Mutating a nanobody against a DUF1858 domain-containing protein

The target is a DUF1858 domain-containing protein from Aquificaceae. All structures here are computer models, and every effect on binding is an estimate that has not been tested experimentally.

Target sequence: MAAVMRFSEDMPLTTLLEIAPECEEILMNYGLKKIKEDGVYEIVVPRLTIKGFITLMNLKEEQKEELVSKLEEIYNKKLSGG

Starting nanobody (VHH) sequence: QVQLQESGGGLVQAGGSLRLSCAASGSTFSINLMGWYRQAPGKEREFVAGIIRDGITFYADSVKGRFTISRDNDTVYLQMNSLKPEDTAVYYCAALARLPGGPYDLTRYWGQGTQVTVSS

Predicted starting complex, target first:
């Protein structure tokens, strides 16, 4: 179990959410809400990276850039002193 | 509109196998997630298996190791092996697709269902 890593789209969602729980609300707005409403959150989320989530939601490039920027900002604040 | 057409249901003895197919048509946009739900009499509809465009698969715990989902474009297959009477249900194909110009939410589409009956 290494020290907290730099932000990456290859990061598992579970790792992202463990370190930066505030990112869940952002992900909900980009489609995770539907997965939770379907009752499959606990099946789906452990299998996804951030990139996998982007693929699942079929985000256009602008939406992807917006999402990644929001997640990275929150994550880096946690790394810099939490 | 997305239209989902299931096939392959039927009656099989316990320990047997069935393969379900579901073809999606009538859509002008990509289908993000396709998969299967099932509903047994007196029970709520439950997730069985799903697959996204990049090939990542998801399974309910009750079917892991026995069922295999696969996908070729907008056609999805469910190989069901080692079937048990508890697998008896109506199986529904499901798809999630993003509407053009809409919010970040996905729209769920359902097939009409195909009966799978596993006799002991």
């Amino acid at each position: 179990m290494a020290a907290v890593m730099r932000f990456s789209e290859d990061m598992p969602l579970t790792t992202l959410l463990e370190i930066a729980p505030e990112c869940e609300e952002i992900l909900m707005n980009y489609g995770l809400k539907k997965i939770k409403e379907d009752g499959v959150y606990e099946i789906v989320v452990p299998r996804l990276t951030i990139k996998g989530f982007i693929t699942l939601m079929n985000l256009k490039e602008e939406q992807k850039e917006e999402l990644v920027s929001k997640l990275e900002e929150i994550y880096n604040k946690k790394l810099s002193g939490g | 509109q997305v239209q989902l057409q299931e096939s392959g249901g039927g009656l099989v003895q316990a320990g047997g196998s069935l393969r379900l197919s579901c073809a999606a048509s009538g859509s002008t946009f990509s289908i993000n997630l396709m998969g299967w739900y099932r509903q047994a009499p007196g029970k709520e509809r439950e997730f069985v298996a799903g697959i996204i465009r990049d090939g990542i698969t998801f399974y309910a715990d009750s079917v892991k190791g026995r069922f295999t989902i696969s996908r070729d474009n907008d056609t999805v297959y469910l190989q069901m092996n080692s079937l048990k009477p508890e697998d008896t249900a109506v199986y529904y194909c499901a798809a999630l697709a993003r509407l053009p110009g809409g919010p970040y939410d996905l729209t769920r589409y359902w097939g009409q269902g195909t009966q799978v009956t596993v006799s002991s």

Residues are numbered sequentially along each chain, without an antibody numbering scheme.

The starting design sits on a mostly helical surface. In CDR1, N32 and L33 rest against target L56, and N32 also hydrogen-bonds to its backbone and touches target N58. In CDR2, I52 meets target L56, D54 meets T55, and the backbone of T57 hydrogen-bonds to R47. Binder F58 lies across target I43, V44 and R47, while framework F47 covers target V40 and I43.

In CDR3, L96 and L106 lean on target K34, and L106 also reaches M57. Binder R98 hydrogen-bonds to the backbone of target M57, Y104 lies against target N29 and Y30, and R108 forms a salt bridge with target D38. This design is the initial baseline. Each new design is made from, and compared with, the best one so far.

Swapping in R108S, in CDR3, is predicted to give a stronger binder. The arginine lies against target D38 and pairs with its charge, whereas the serine hydrogen-bonds to both target D38 and K34. A small hydroxyl group may suit this mixed pair of charges better than a long cation, which attracts the aspartate but could repel the lysine. R108S joins the baseline.

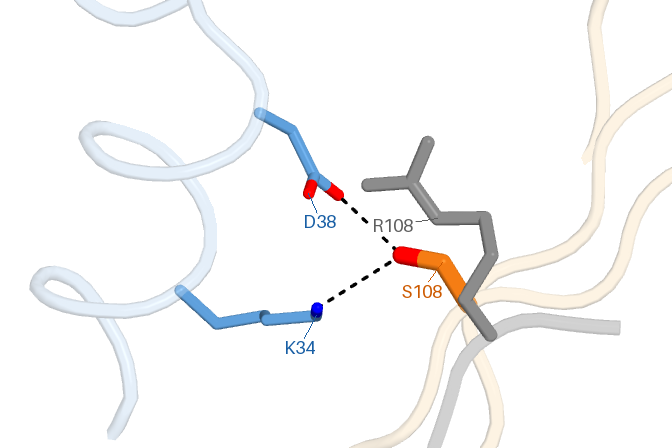
R108S beside target K34 and D38, with the old side chain in gray, the new one in orange and target residues in blue. Each close-up shows one of several predicted models, with close polar atoms joined by dashes; the text goes by what most predictions agree on, which may be fewer bonds.

Versus the baseline, the R53S/L96S design is probably a far weaker binder. Before the change, R53 in CDR2 only grazes target N58, and L96 in CDR3 rests on target K34. Afterward, the model cannot place the nanobody with confidence. Losing leucine's nonpolar contact with the lysine's hydrocarbon stem is a plausible cause, but the two mutations are not separated. Neither is kept.

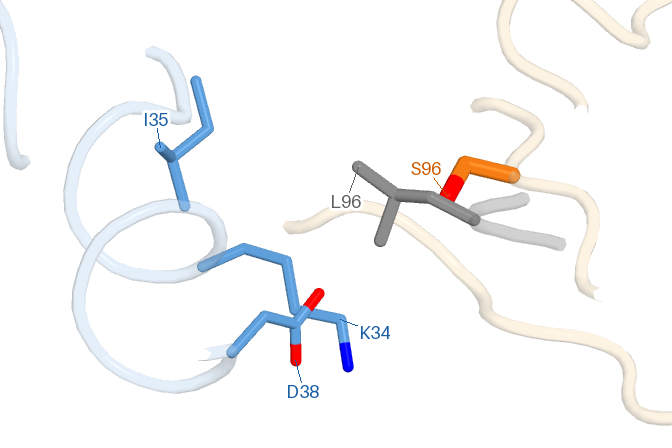
L96S with target K34, I35 and D38.

If F58D is introduced in CDR2, the predicted verdict is a large impairment of binding. In the baseline, the phenyl ring spans target I43, V44, R47 and L48, and with aspartate there is no reliable pose. A short carboxylate is presumably a poor cover for this largely hydrophobic patch, even with an arginine nearby. F58 stays.

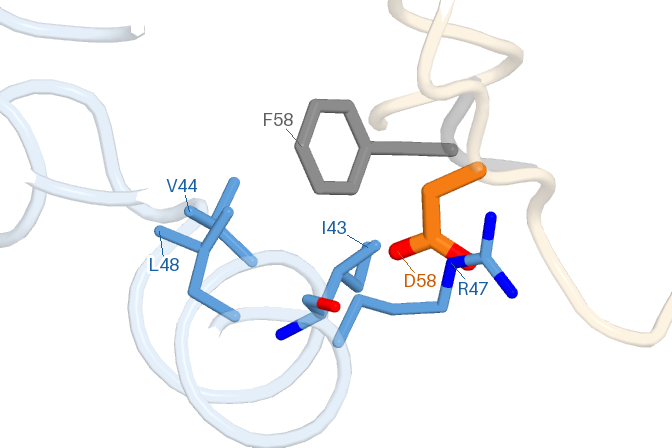
F58D laid onto the earlier design's pose, with target I43, V44, R47 and L48.

F29K, in CDR1, is predicted to be roughly affinity-neutral. The phenylalanine just brushes target N58, and the lysine makes no persistent contact with the target. Elsewhere, the hydrogen bond from binder S108 to target K34 disappears. The side chain at 29 seems to contribute little in this pose, which would explain why such a different residue is tolerated. The baseline is unchanged.

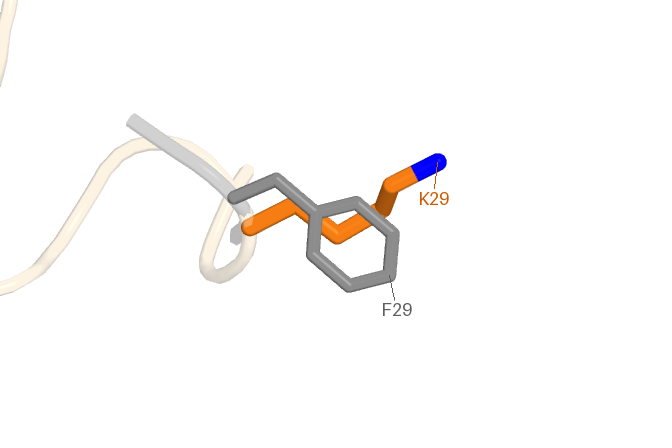
F29K, with no target residue close enough to be drawn.

With R98Q/L106F in CDR3, binding is expected to decrease relative to the baseline. R98 hydrogen-bonds to the backbone of target M57 and N58, which glutamine only skims. Phenylalanine at 106 keeps the leucine's contacts with target G31 and K34 and adds M57. The hydrogen bonds from binder T57 to target R47 and from binder S108 to target K34 are also lost. The missing polar contacts may outweigh anything the ring adds, though neither mutation can be blamed alone. Both are dropped.

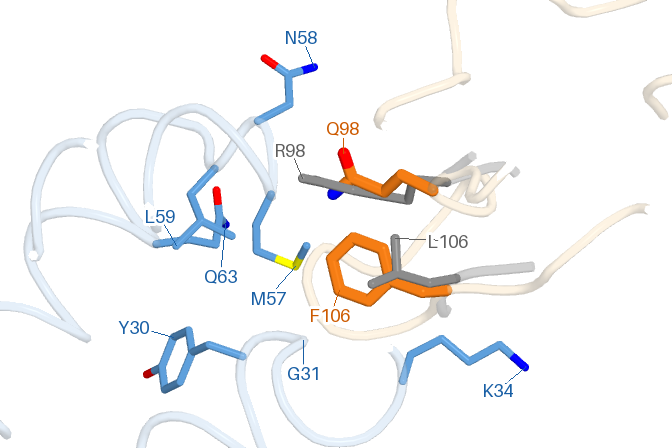
R98Q/L106F with target Y30, G31, K34, M57, N58, L59 and Q63.

Swapping in L33M/Y104D is expected to leave the nanobody a stronger binder. In CDR1, methionine sits against target L56 just as leucine does, keeping that contact hydrophobic. In CDR3, the baseline's Y104 touches target Y30 and Q63 and hydrogen-bonds to E66, while the aspartate has no lasting partner on the target. Binder R98 also loses its bond to the backbone of target N58. These contacts do not explain the gain, and it cannot be assigned to either mutation. Both join R108S in the baseline.

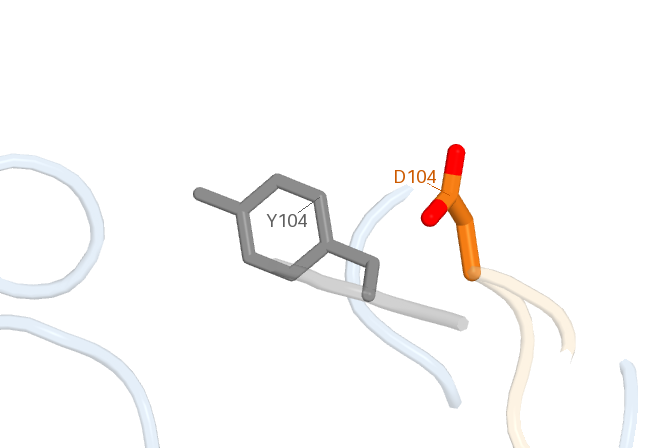
Y104D with the old binder laid onto the new pose and no target residue close enough to be drawn.

Against this baseline, the N32Q design is probably a much weaker binder. The CDR1 asparagine hydrogen-bonds to the backbone of target L56. Glutamine lies against target L56 and N58 without making that bond, and binder D54 loses contact with target T55. The amide is the same but extends one carbon farther, which may be more than this space can accommodate. The mutation is dropped.

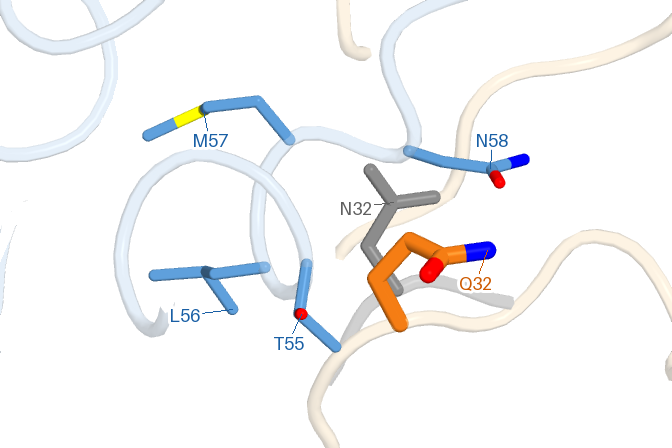
N32Q with target T55, L56, M57 and N58.

If L96E is introduced in CDR3, the computed result is a severe impairment of binding. Leucine rests against target K34, and with glutamate the model finds no convincing pose. Although an acid might seem a natural partner for lysine, the site probably calls for nonpolar contact with the side chain's stem, and nearby target D38 could repel a carboxylate. A need for hydrophobicity would also fit the earlier design containing L96S. L96 stays.

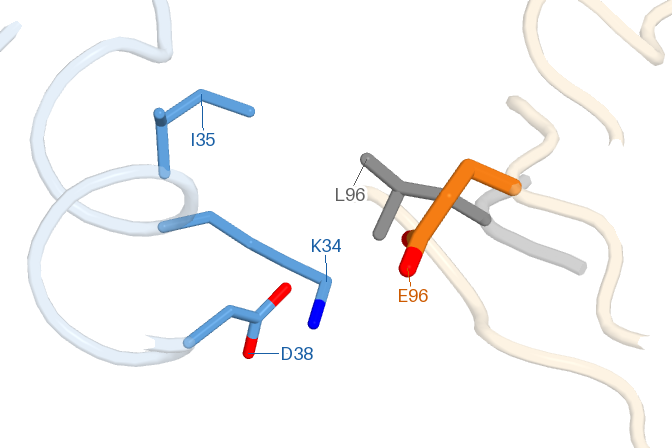
L96E with target K34, I35 and D38.

N32G, in CDR1, is predicted to be strongly affinity-enhancing. Glycine gives up the asparagine's hydrogen bond to the backbone of target L56 and only lightly touches T55, L56 and N58. Around it, however, the backbones of binder F29 and S30 gain hydrogen bonds to target N58, and binder I52 gains contact with target T55.

Removing the side chain probably lets CDR1 settle closer, or bend into a shape that presents its backbone to the target. Limited room would also account for the result with the longer glutamine. The baseline now carries N32G/L33M/Y104D/R108S.

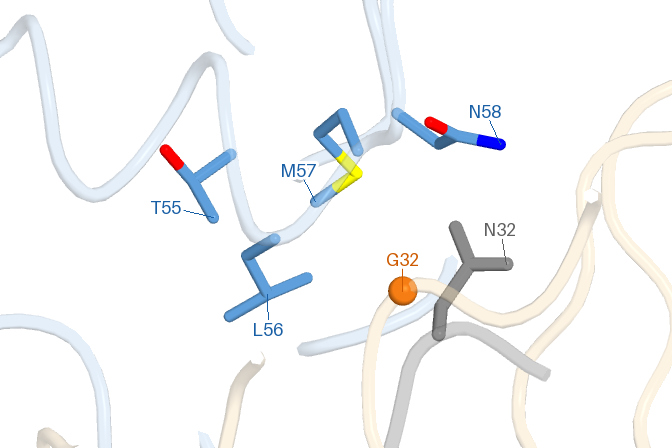
N32G with target T55, L56, M57 and N58.

With L106S in CDR3, binding is expected to fall below that of the new baseline. Leucine touches target G31 and K34, while serine reaches only K34. Binder L96 picks up contact with target M57, but binder R98 loses its hydrogen bond to that residue's backbone. Target G31 has no side chain, so leucine may fill a space over it that serine leaves open, and may help position R98 as well. L106 stays.

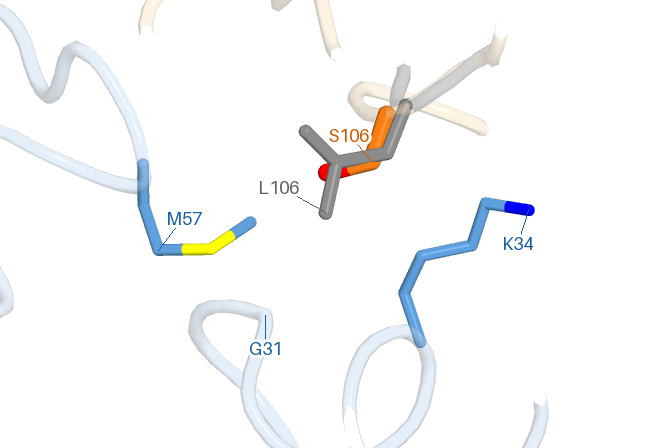
L106S with target G31, K34 and M57.

Swapping in I31L/R53I is predicted to give a weaker binder. In CDR1, I31 has a glancing contact with target N58, and leucine makes no consistent contact at all. In CDR2, arginine and isoleucine at 53 both just graze target T55. Such marginal contacts do not explain the decline, and the effects of the two mutations cannot be told apart. Neither is carried forward.

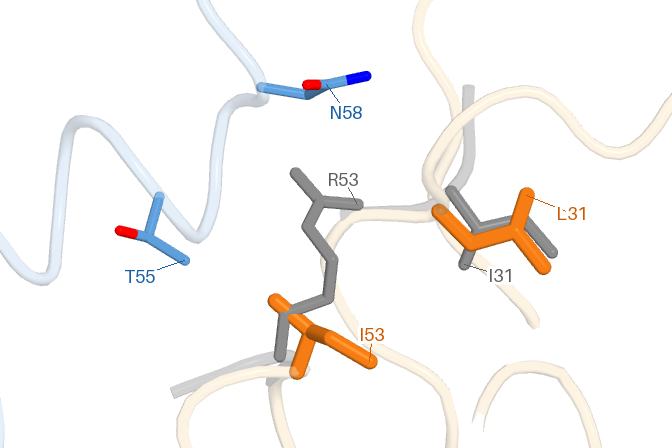
I31L/R53I with target T55 and N58.

Versus the baseline, the R98Y design is likely to bind far more weakly. At this stage the CDR3 arginine hydrogen-bonds to the backbone of both target Y30 and M57. Tyrosine keeps a bond to M57 and lies against M57, N58 and L59, but the link to Y30 is gone. Arginine's flexible chain and broad, hydrogen-donating tip can bridge separate backbone carbonyls, and added ring contact apparently does not replace that. R98 stays.

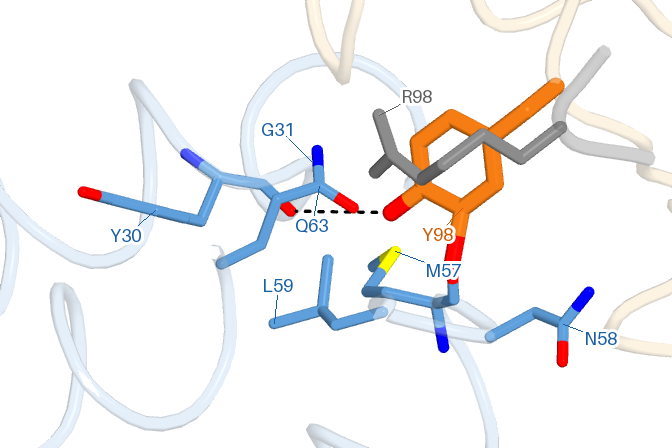
R98Y with target Y30, G31, M57, N58, L59 and Q63.

If D54N/F58N is introduced in CDR2, the modeled verdict is a large impairment of binding. The nanobody adopts a different pose, in which position 54 no longer holds its contact with target T55. Asparagine at 58 hydrogen-bonds to the backbone of target E42, in place of the ring's contacts with I43, V44, R47 and L48. As with F58D, a small polar residue may be unable to anchor the binder on this patch, although D54N could share the responsibility. Both mutations are dropped.

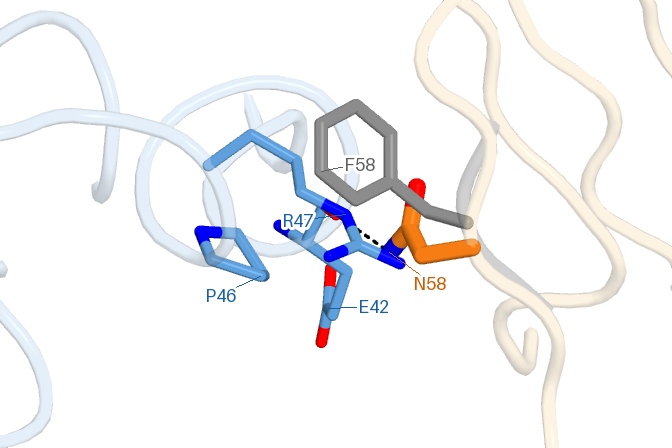
F58N with the old binder laid onto the new pose, showing target E42, P46 and R47.

L106Q, in CDR3, is predicted to be strongly affinity-reducing. Glutamine keeps the leucine's contact with target K34 but leaves G31, instead touching target M57 and hydrogen-bonding to its backbone. Meanwhile, binder R98 loses its bond to the backbone of target Y30. The new amide may compete with the arginine for the same region. Both polar replacements at 106 give up G31 and disturb R98, which suggests that the leucine supports its neighbor. L106 is retained.

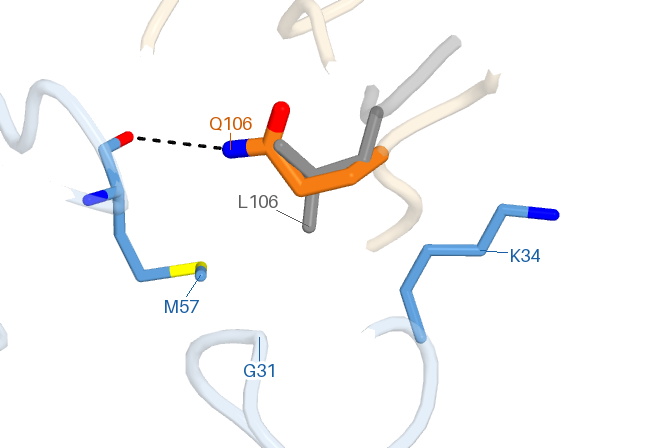
L106Q with target G31, K34 and M57.

With R98F in CDR3, binding is expected to drop far below the baseline. The ring lies against target M57 and N58 but cannot make the arginine's hydrogen bonds to the backbone of Y30 and M57. Binder P103 gains contact with target Y30 and L59, while binder S30 loses its bond to target N58 and binder I52 leaves target T55. As with tyrosine, nonpolar contact seems a poor trade for the arginine's bonds, and here the disturbance reaches the other two CDRs. The mutation is dropped.

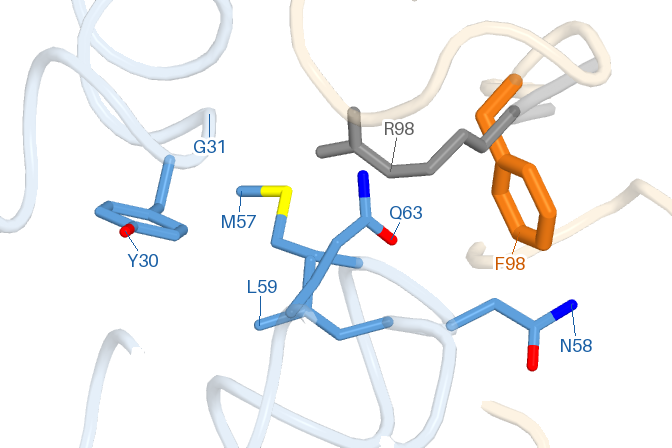
R98F with target Y30, G31, M57, N58, L59 and Q63.

Swapping in F58M, in CDR2, is predicted to leave the nanobody a weaker binder. Methionine preserves the contacts with target I43, V44 and R47 but misses L48. The penalty is smaller than in the designs with a polar residue here, probably because methionine is still hydrophobic yet covers less of the patch than a flat ring. F58 stays.

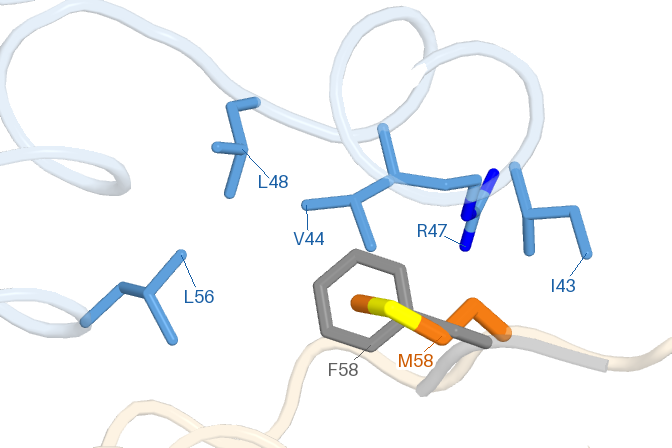
F58M with target I43, V44, R47, L48 and L56.

Compared with the baseline, the F58L design is probably the weaker binder. Leucine likewise touches target I43, V44 and R47 without reaching L48. Binder L106 gains contact with target M57, but the backbone bond from binder F29 to target N58 and the contact between binder I52 and target T55 are lost. Hydrophobicity alone seems insufficient at this CDR2 position, where the ring's reach may also help seat the neighboring loops. The baseline is unchanged.

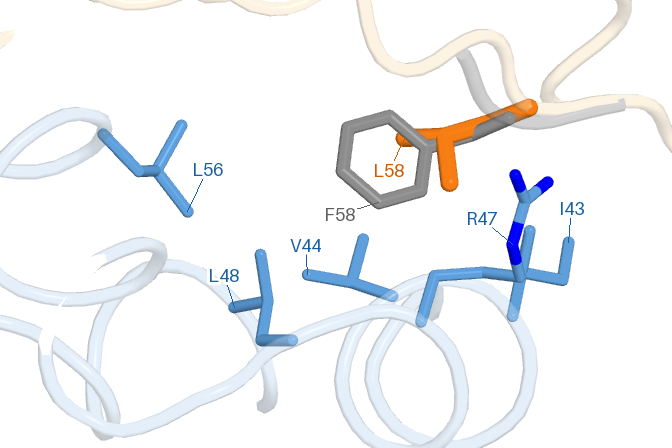
F58L with target I43, V44, R47, L48 and L56.

The best design overall is N32G/L33M/Y104D/R108S. It is predicted to bind far better than the starting nanobody, and its interface is modeled with confidence.

Final sequence: QVQLQESGGGLVQAGGSLRLSCAASGSTFSIGMMGWYRQAPGKEREFVAGIIRDGITFYADSVKGRFTISRDNDTVYLQMNSLKPEDTAVYYCAALARLPGGPDDLTSYWGQGTQVTVSS

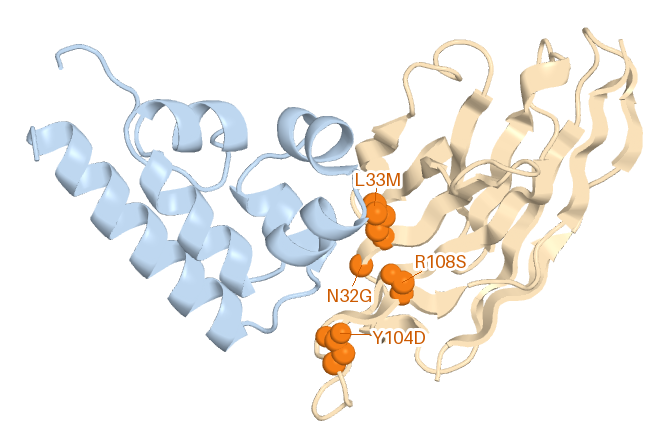
The whole final complex, with the target in pale blue, the binder in pale orange and the side chains that differ from the start as orange spheres.

On this target, the predictions favor a phenyl ring at binder position 58 to span target I43, V44, R47 and L48, flanked by binder F47 on target V40 and I43 and by the backbone bond from binder T57 to target R47. Around target T55 and L56, the best design uses binder M33, I52 and D54. Glycine is favored at binder position 32, apparently because it lets the backbone at 29 and 30 hydrogen-bond to target N58.

In CDR3, the predictions favor leucines at 96 and 106 against target K34, arginine at 98 to bridge the backbone of target Y30 and M57, and a small polar serine at 108 that can hydrogen-bond to K34. Binder position 104 need not touch the target. They argue against a longer side chain at 32, polar residues at 58, 96 or 106, aliphatic substitutes for F58, and aromatic rings in place of R98.